Researcher: The target is the archaeal addiction module toxin RelE: MYTDIYSEEITKKLAKLKKKDQKQYEKVLKKIDQILDNPQHRYKELHFIMKGVKRVHIGHFVLVFKINHINKIISFEDYDHHDNIYL

The starting nanobody is: QVQLQESGGGSVQAGGSLKLSCAASGRDVSIDRMGWFRQAPGQDREFVATINTGGRTEYADSVKGRFTISRDNAKNTGYLQMNSLKPEDTAVYYCAASEGPVSFLNLASLYWGQGTQVTVSS

A model of the two together, with the target as the first chain:
Amino acid sequence: MYTDIYSEEITKKLAKLKKKDQKQYEKVLKKIDQILDNPQHRYKELHFIMKGVKRVHIGHFVLVFKINHINKIISFEDYDHHDNIYL
Amino acid sequence: QVQLQESGGGSVQAGGSLKLSCAASGRDVSIDRMGWFRQAPGQDREFVATINTGGRTEYADSVKGRFTISRDNAKNTGYLQMNSLKPEDTAVYYCAASEGPVSFLNLASLYWGQGTQVTVSS
């Protein structure tokens, strides 16, 4: 069982998303649940240089997270349009 | 602001059952995660169970297989079915909730009910 934690950054962005677009917000929550239920899945890294930082796409947006298998923690770090996430 | 009201507490003999309810109210209430904590006299508040809008549940090891958390999203109400109760389950049970994806490890970020007493006698 993995425990979820959330950065200040994603907390603010998801609070705004909930008010702006509830359907997309629900997709994000569903994806978070899927990641928590599948911690051993080989998720793609966000960037070659940023080892251990994982991402999944949700439409035109990207959910960024880290998995700590030792402590069984998944840290959700950011959610933003792909234009703002990839340098 | 979210207000939480627990109900269904009381006294029962060991081996008995109780069902707790937690109704959330307020302006434009949208609860993502609901859960239960409990506190026995002289002890810290302890996690019991949590459920999110999608139905994903987590339980403390001490209650797995005996307690079942559920919710009715349309009513903004959560439920805790407590079966096979033991004297060790005696505590004040608190409903907790969040409107965002907030870790239940961060107790200060949760909304809290006032608590309902559960007493299990041998």

Modeller: All structures and binding outcomes here are computer predictions rather than measurements.

Researcher: Numbering each chain sequentially, does mutating the binder's asparagine 52 to serine make a stronger or weaker candidate?

Modeller: Stronger, the prediction says. Both side chains at this CDR2 position hydrogen-bond to the target's Asp33, so the smaller serine may simply fit that bond more easily. The binder's Pro101 loses its packing against target Tyr25, but this variant becomes the template for further mutations.

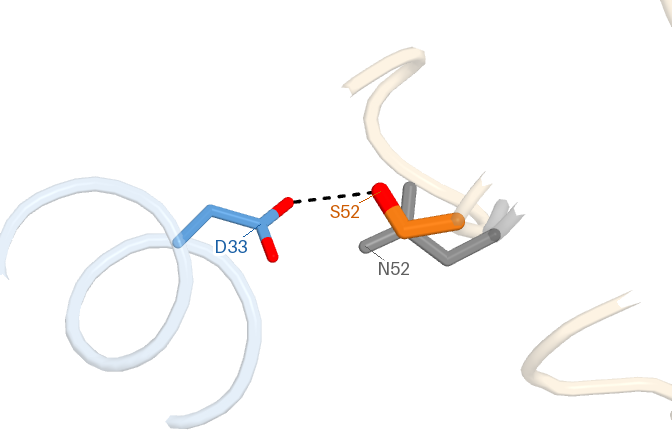
Asparagine 52 to serine beside target Asp33, with the old side chain gray, the new one orange and target residues blue. Each close-up shows one of several predicted models, with close polar atoms joined by dashes; only those that persist from model to model count as bonds in the text.

Researcher: If glycine 100 to aspartate is the only change to the template, does binding stay the same?

Modeller: No, predicted binding falls sharply. This CDR3 glycine only grazes target Tyr25, and with aspartate there is no reliable pose. A charge beside that ring may be costly, or the loop may need glycine's flexibility.

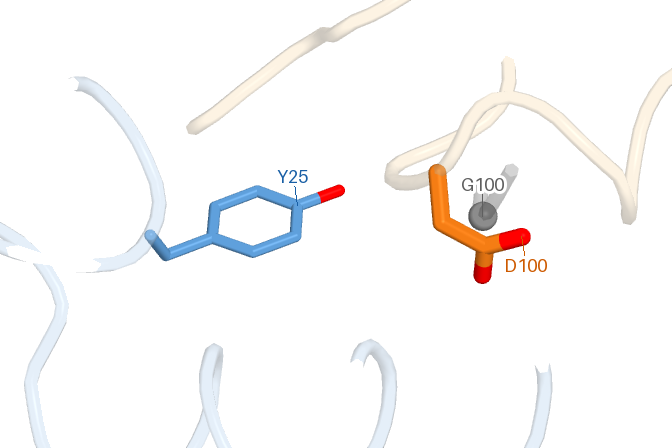
Glycine 100 to aspartate, with target Tyr25.

Researcher: Does threonine 53 to serine, with leucine 107 to tryptophan, give the target a stronger partner?

Modeller: Yes, a stronger one in the model, and both mutations enter the template. Position 53 in CDR2 just brushes target Leu29 either way, and position 107 in CDR3 has no lasting contact, so the contacts don't explain the gain.

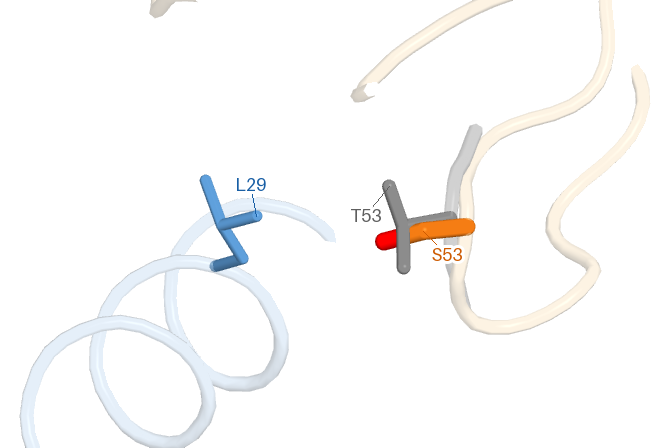
Threonine 53 to serine, with target Leu29.

Researcher: Is the effect of serine 52 to asparagine plus serine 53 to threonine positive, negative or null?

Modeller: Strongly negative for predicted affinity. The bond to target Asp33 and the light touch on Leu29 persist, and the binder's Pro101 even regains target Tyr25. Contacts offer no explanation, but Trp107 evidently isn't enough without the pair of serines.

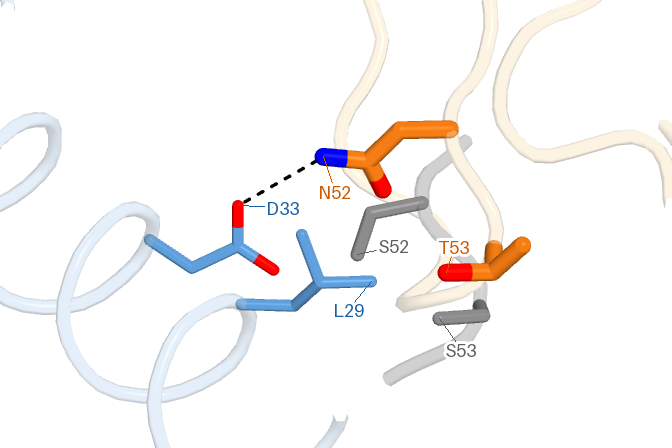
Serine 52 to asparagine and serine 53 to threonine, with target Leu29 and Asp33.

Researcher: What does aspartate 32 to phenylalanine do to affinity?

Modeller: It greatly reduces predicted affinity. This CDR1 aspartate forms a salt bridge with target Lys18, hydrogen-bonds to Tyr25, and lies against Tyr25 and Leu29. The variant has no dependable pose, plausibly because a bulky ring can make neither polar interaction.

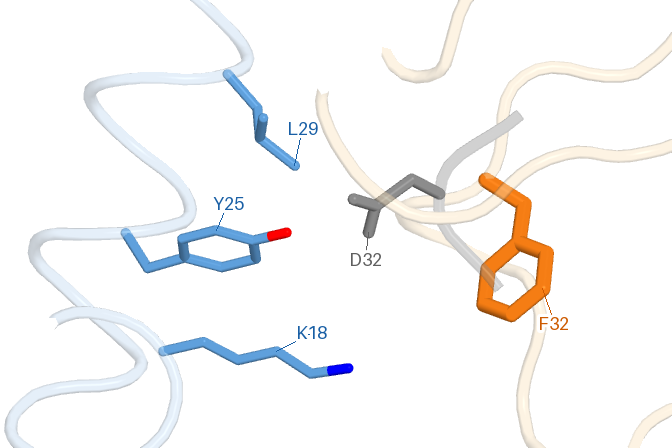
Aspartate 32 to phenylalanine, with target Lys18, Tyr25 and Leu29.

Researcher: True or false: with glutamate 58 to aspartate, glycine 100 to isoleucine and serine 109 to lysine, it binds less well than the template.

Modeller: True, far less well by prediction. Ile100 reaches target Thr11, Ala15 and Tyr25, and Lys109 in CDR3 gains a salt bridge to Glu8. But the shorter Asp58 in CDR2 loses target Met1, and the binder's Asp32 loses Lys18 and Tyr25. Those losses may outweigh the gains, though no single mutation can be blamed.

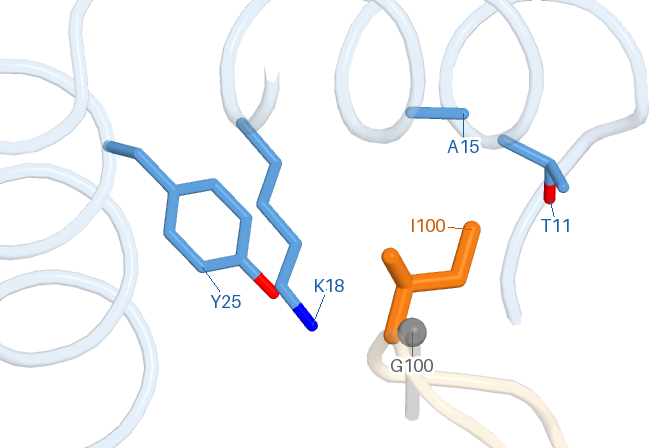
Glycine 100 to isoleucine, with target Thr11, Ala15, Lys18 and Tyr25.

Researcher: Is a variant with glutamate 58 to aspartate and glycine 100 to leucine a stronger or weaker candidate?

Modeller: Much weaker, the model suggests. Asp58 keeps target Met1 this time, and Leu100 meets Ala15 and Tyr25. Further along CDR3, Ser103 loses its hydrogen bond to the backbone of target Asp4, and Leu105 leaves Thr3. The loop may be pulled off the target's strand.

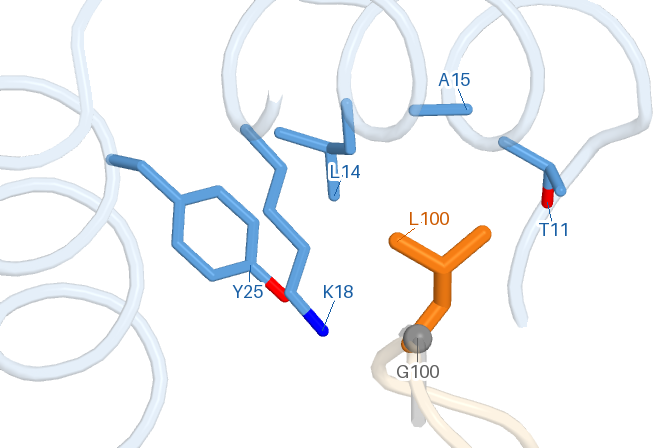
Glycine 100 to leucine, with target Thr11, Leu14, Ala15, Lys18 and Tyr25.

Researcher: With only isoleucine 31 to leucine, is binding unchanged?

Modeller: No, computed binding drops steeply, and the model cannot place the variant with confidence. Ile31 in CDR1 has no stable target contact to lose, so contacts don't account for this. The different branching might alter the loop's shape.

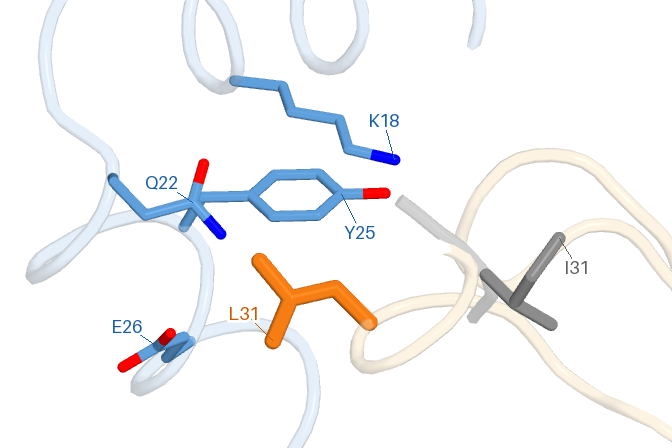
Isoleucine 31 to leucine, laid onto the template's pose, with target Lys18, Gln22, Tyr25 and Glu26.

Researcher: Do arginine 33 to lysine and serine 103 to leucine make a stronger partner?

Modeller: No, a far weaker one is predicted, with no trustworthy pose. In the template, the binder's Arg33 in CDR1 forms a salt bridge with target Asp4, while Ser103 bonds to that residue's backbone and rests on Ile5. Lysine has less reach and leucine has no hydroxyl, so either could loosen this hold.

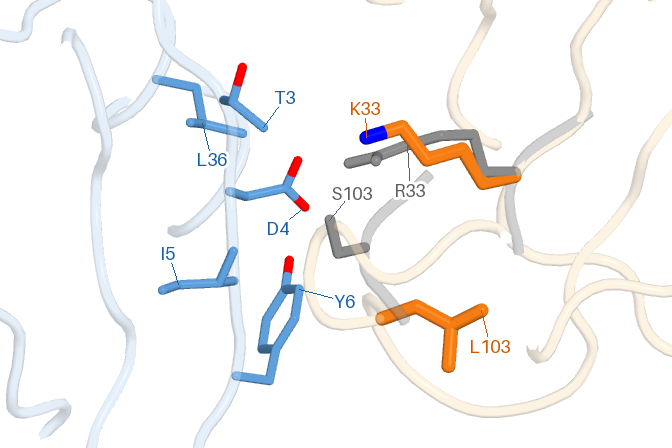
Serine 103 to leucine and arginine 33 to lysine, laid onto the template's pose, with target Thr3, Asp4, Ile5, Tyr6 and Leu36.

Researcher: Is the effect of glycine 100 to serine positive, negative or null?

Modeller: Markedly negative in the prediction. Serine skims target Tyr25 just as glycine does, so contacts give no reason. A side chain here may cost the loop some freedom, and serine adds no packing in return.

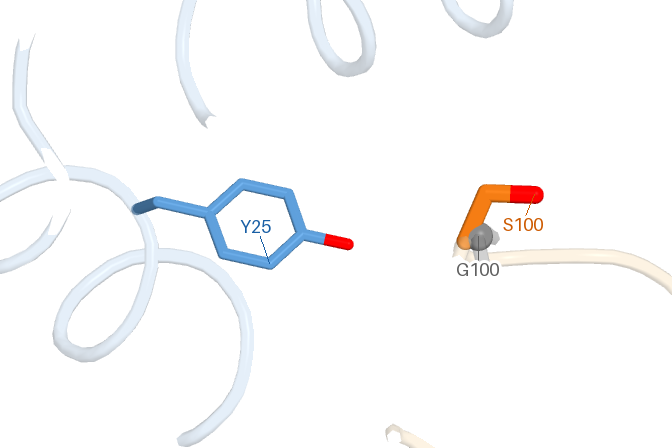
Glycine 100 to serine, with target Tyr25.

Researcher: What do aspartate 32 to tryptophan and serine 52 to aspartate do to affinity?

Modeller: They cut modelled affinity severely, leaving no credible pose. Tryptophan removes the binder's salt bridge to target Lys18, and Asp52 would put a negative charge where serine bonds to target Asp33. Either could be responsible.

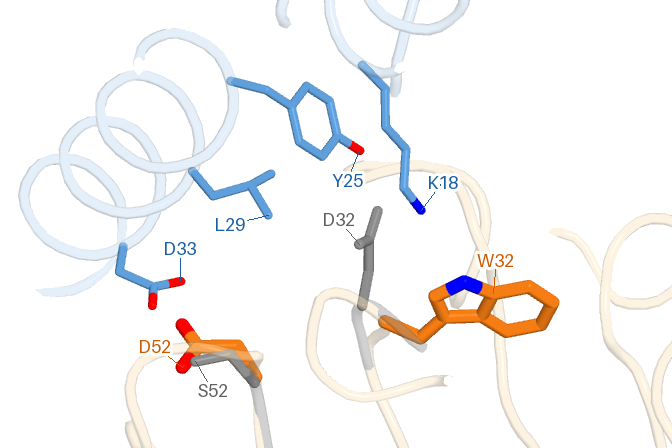
Aspartate 32 to tryptophan and serine 52 to aspartate, laid onto the template's pose, with target Lys18, Tyr25, Leu29 and Asp33.

Researcher: True or false: isoleucine 31 to leucine, glycine 100 to isoleucine and serine 109 to lysine together weaken binding.

Modeller: False; predicted binding improves, and all three join the template. Leu31 now lies along the target's helix at Gln22, Tyr25, Glu26 and Leu29. Ile100 covers Thr11 and Ala15, small residues that leave room for a hydrophobic side chain. Lys109 makes no consistent contact.

Target Lys18 also changes partners. It loses its hydrogen bonds to the binder's Ser30 and its salt bridge to Asp32, and pairs with Glu99 instead, although the binder's like-charged Arg27 comes close. Each mutation has appeared in a much weaker variant, so the gain seems to depend on the combination, perhaps through a shift in pose.

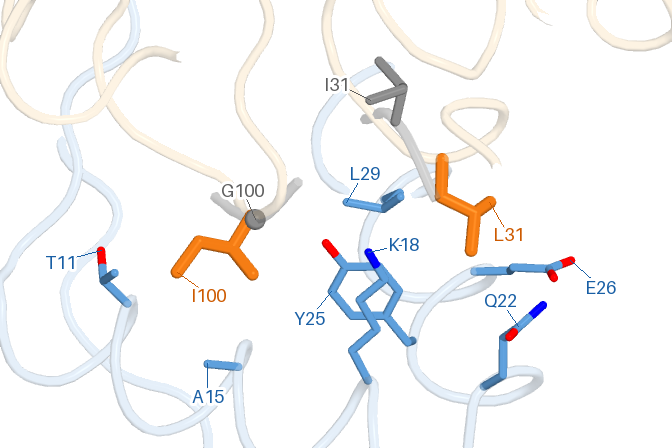
Isoleucine 31 to leucine and glycine 100 to isoleucine, with the old binder laid onto the new pose, beside target Thr11, Ala15, Gln22, Tyr25, Glu26 and Leu29.

Researcher: Do serine 53 to phenylalanine and serine 98 to alanine make a stronger or weaker candidate?

Modeller: Stronger, by prediction, and the template takes both. Where serine hardly reaches target Leu29, Phe53 settles against Glu26, Leu29 and Lys30, while the binder's Leu31 gives up Leu29. A ring suits that leucine and the carbon stretches of its charged neighbours. Position 98 in CDR3 has no steady contact either way, but a contribution from it can't be excluded.

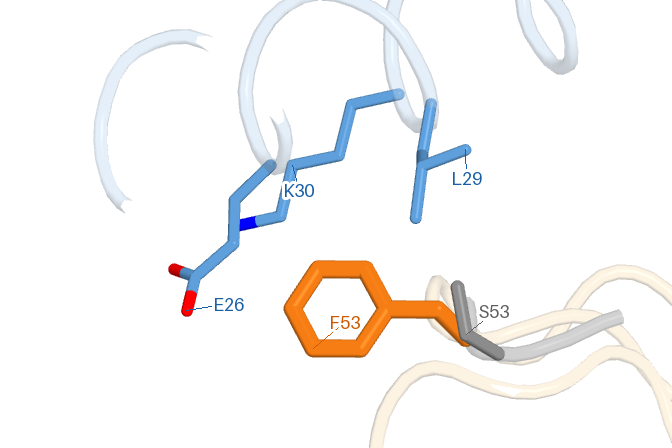
Serine 53 to phenylalanine, with target Glu26, Leu29 and Lys30.

Researcher: If arginine 56 to asparagine is the sole difference, does binding hold steady?

Modeller: No, it is expected to fall a long way. Arg56 in CDR2 stretches across target Asp33, Leu36 and Asp37, forming a salt bridge with Asp37. Asparagine hydrogen-bonds to Asp33 and still touches Asp37, but loses Leu36 and the salt bridge. This acidic patch seems to favor arginine's length and charge.

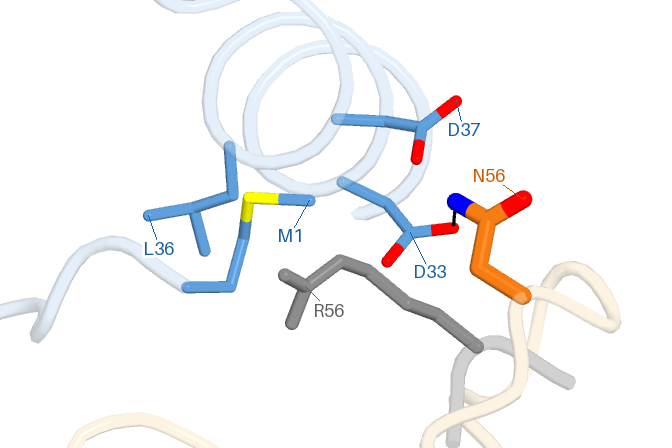
Arginine 56 to asparagine, with target Met1, Asp33, Leu36 and Asp37.

Researcher: Does proline 101 to phenylalanine, with valine 102 to leucine, give a stronger partner?

Modeller: No, a much weaker one in the model. Pro101 in CDR3 nestles among target Tyr6, Leu14, Tyr25 and Leu29. Phenylalanine trades Tyr25 for Ile32, position 102 stays marginal, and the binder's Ser103 slips off target Ile5. Proline's compact, rigid ring may fit better, though the two mutations aren't separated.

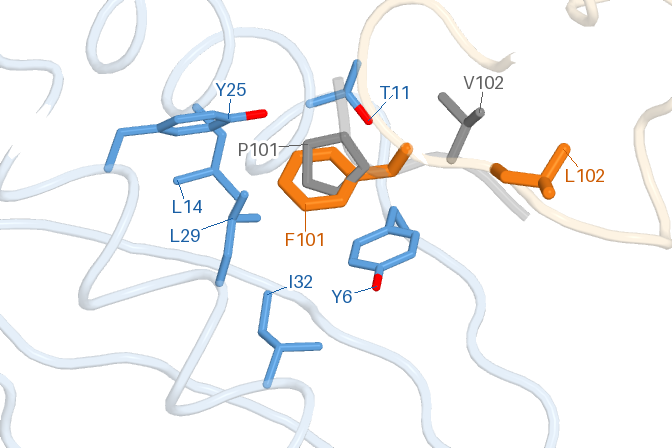
Proline 101 to phenylalanine and valine 102 to leucine, with target Tyr6, Thr11, Leu14, Tyr25, Leu29 and Ile32.

Researcher: Is the effect of leucine 31 to valine plus arginine 56 to lysine positive, negative or null?

Modeller: Heavily negative, as computed. Lys56 keeps arginine's contacts, including the salt bridge. The shorter Val31 loses target Gln22, Tyr25 and Glu26 and only grazes Lys18, while the binder's Phe53 loses Lys30. Reduced packing on the helix is the likelier cause, though lysine may contribute.

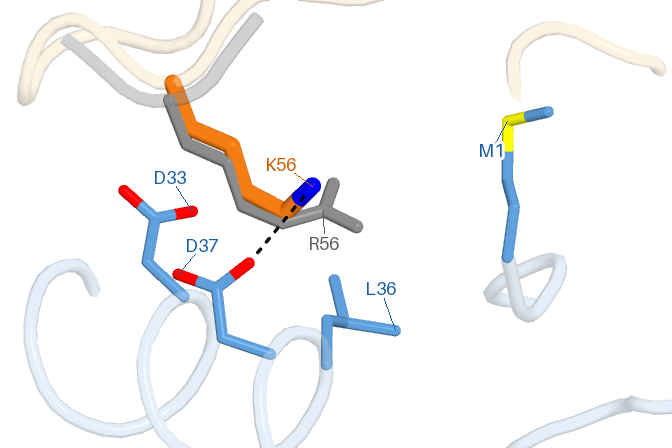
Arginine 56 to lysine, with target Met1, Asp33, Leu36 and Asp37.

Researcher: What do serine 52 to asparagine, alanine 98 to serine and isoleucine 100 to glycine do to affinity?

Modeller: They lower predicted affinity substantially. Asn52 still bonds to target Asp33, and position 98 stays out of contact. Gly100 uncovers target Thr11 and Ala15, the binder's Glu99 loses its backbone hydrogen bond to Lys18, and Pro101 loses Tyr25. This fits Leu31 needing Ile100, without isolating that effect.

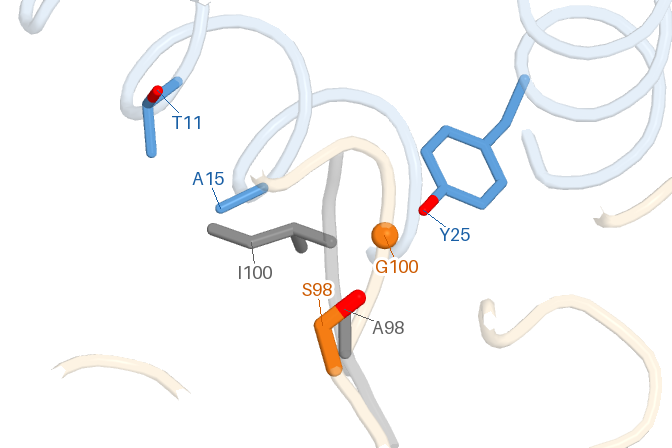
Isoleucine 100 to glycine and alanine 98 to serine, with target Thr11, Ala15 and Tyr25.

Researcher: True or false: with isoleucine 100 to phenylalanine, proline 101 to alanine and leucine 105 to asparagine, it no longer matches the template.

Modeller: True, it is predicted to bind far less well. Phe100 swaps target Thr11 for Tyr25, and Ala101 keeps only Tyr6 of proline's four partners. Position 105 scarcely touches target Thr3 either way. Underfilling the hydrophobic patch probably contributes.

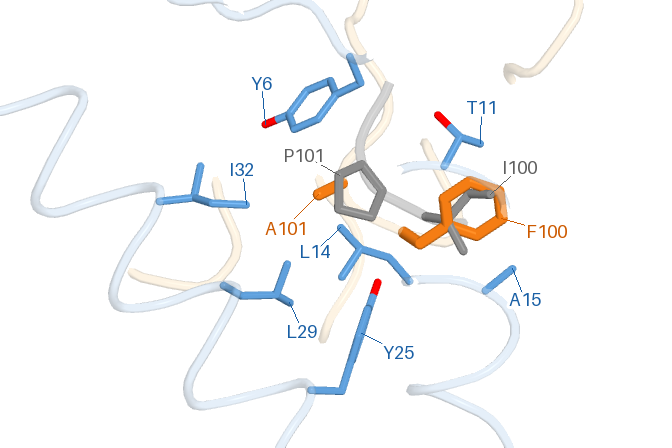
Proline 101 to alanine and isoleucine 100 to phenylalanine, with target Tyr6, Thr11, Leu14, Ala15, Tyr25, Leu29 and Ile32.

Researcher: Which design is best overall?

Modeller: The current template, which has a confidently modelled interface and is predicted to bind far better than the start. It carries Leu31, Ser52, Phe53, Ala98, Ile100, Trp107 and Lys109: QVQLQESGGGSVQAGGSLKLSCAASGRDVSLDRMGWFRQAPGQDREFVATISFGGRTEYADSVKGRFTISRDNAKNTGYLQMNSLKPEDTAVYYCAAAEIPVSFLNWAKLYWGQGTQVTVSS

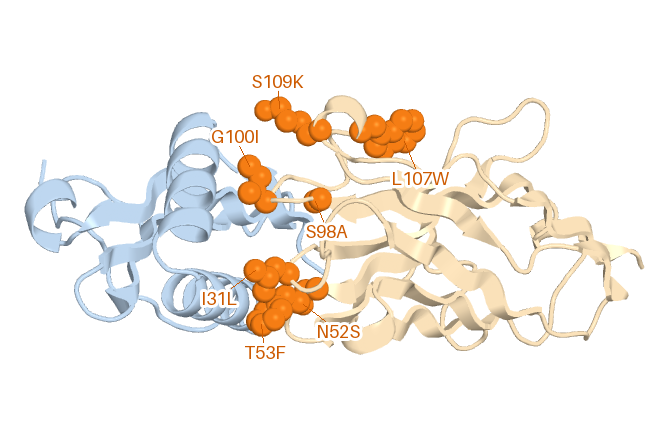
The final complex, with the target pale blue, the binder pale orange and side chains that differ from the start as orange spheres.

Researcher: What does this target want from a binder?

Modeller: The predictions favor well-fitted hydrophobic side chains on its helices. These are Pro101 among target Tyr6, Leu14, Tyr25 and Leu29, Ile100 over Thr11 and Ala15, Leu31 along Gln22, Tyr25 and Glu26, and Phe53 against Glu26, Leu29 and Lys30. Leu31 and Ile100 are favored only in combination, alongside Lys109.

Around these, they favor polar anchors: the binder's Arg33 and Ser103 at target Asp4, a small, neutral Ser52 at target Asp33, a long, positive Arg56 at Asp37, and Glu99's backbone at Lys18. The binder's Glu58 adds packing on target Met1.

They argue against aromatics at binder position 32, aspartate or serine at 100, and asparagine at 56. With less certainty, since other mutations accompany them, they also disfavor shortening 31 or 58, putting an acid at 52, and replacing Arg33, Pro101 or Ser103.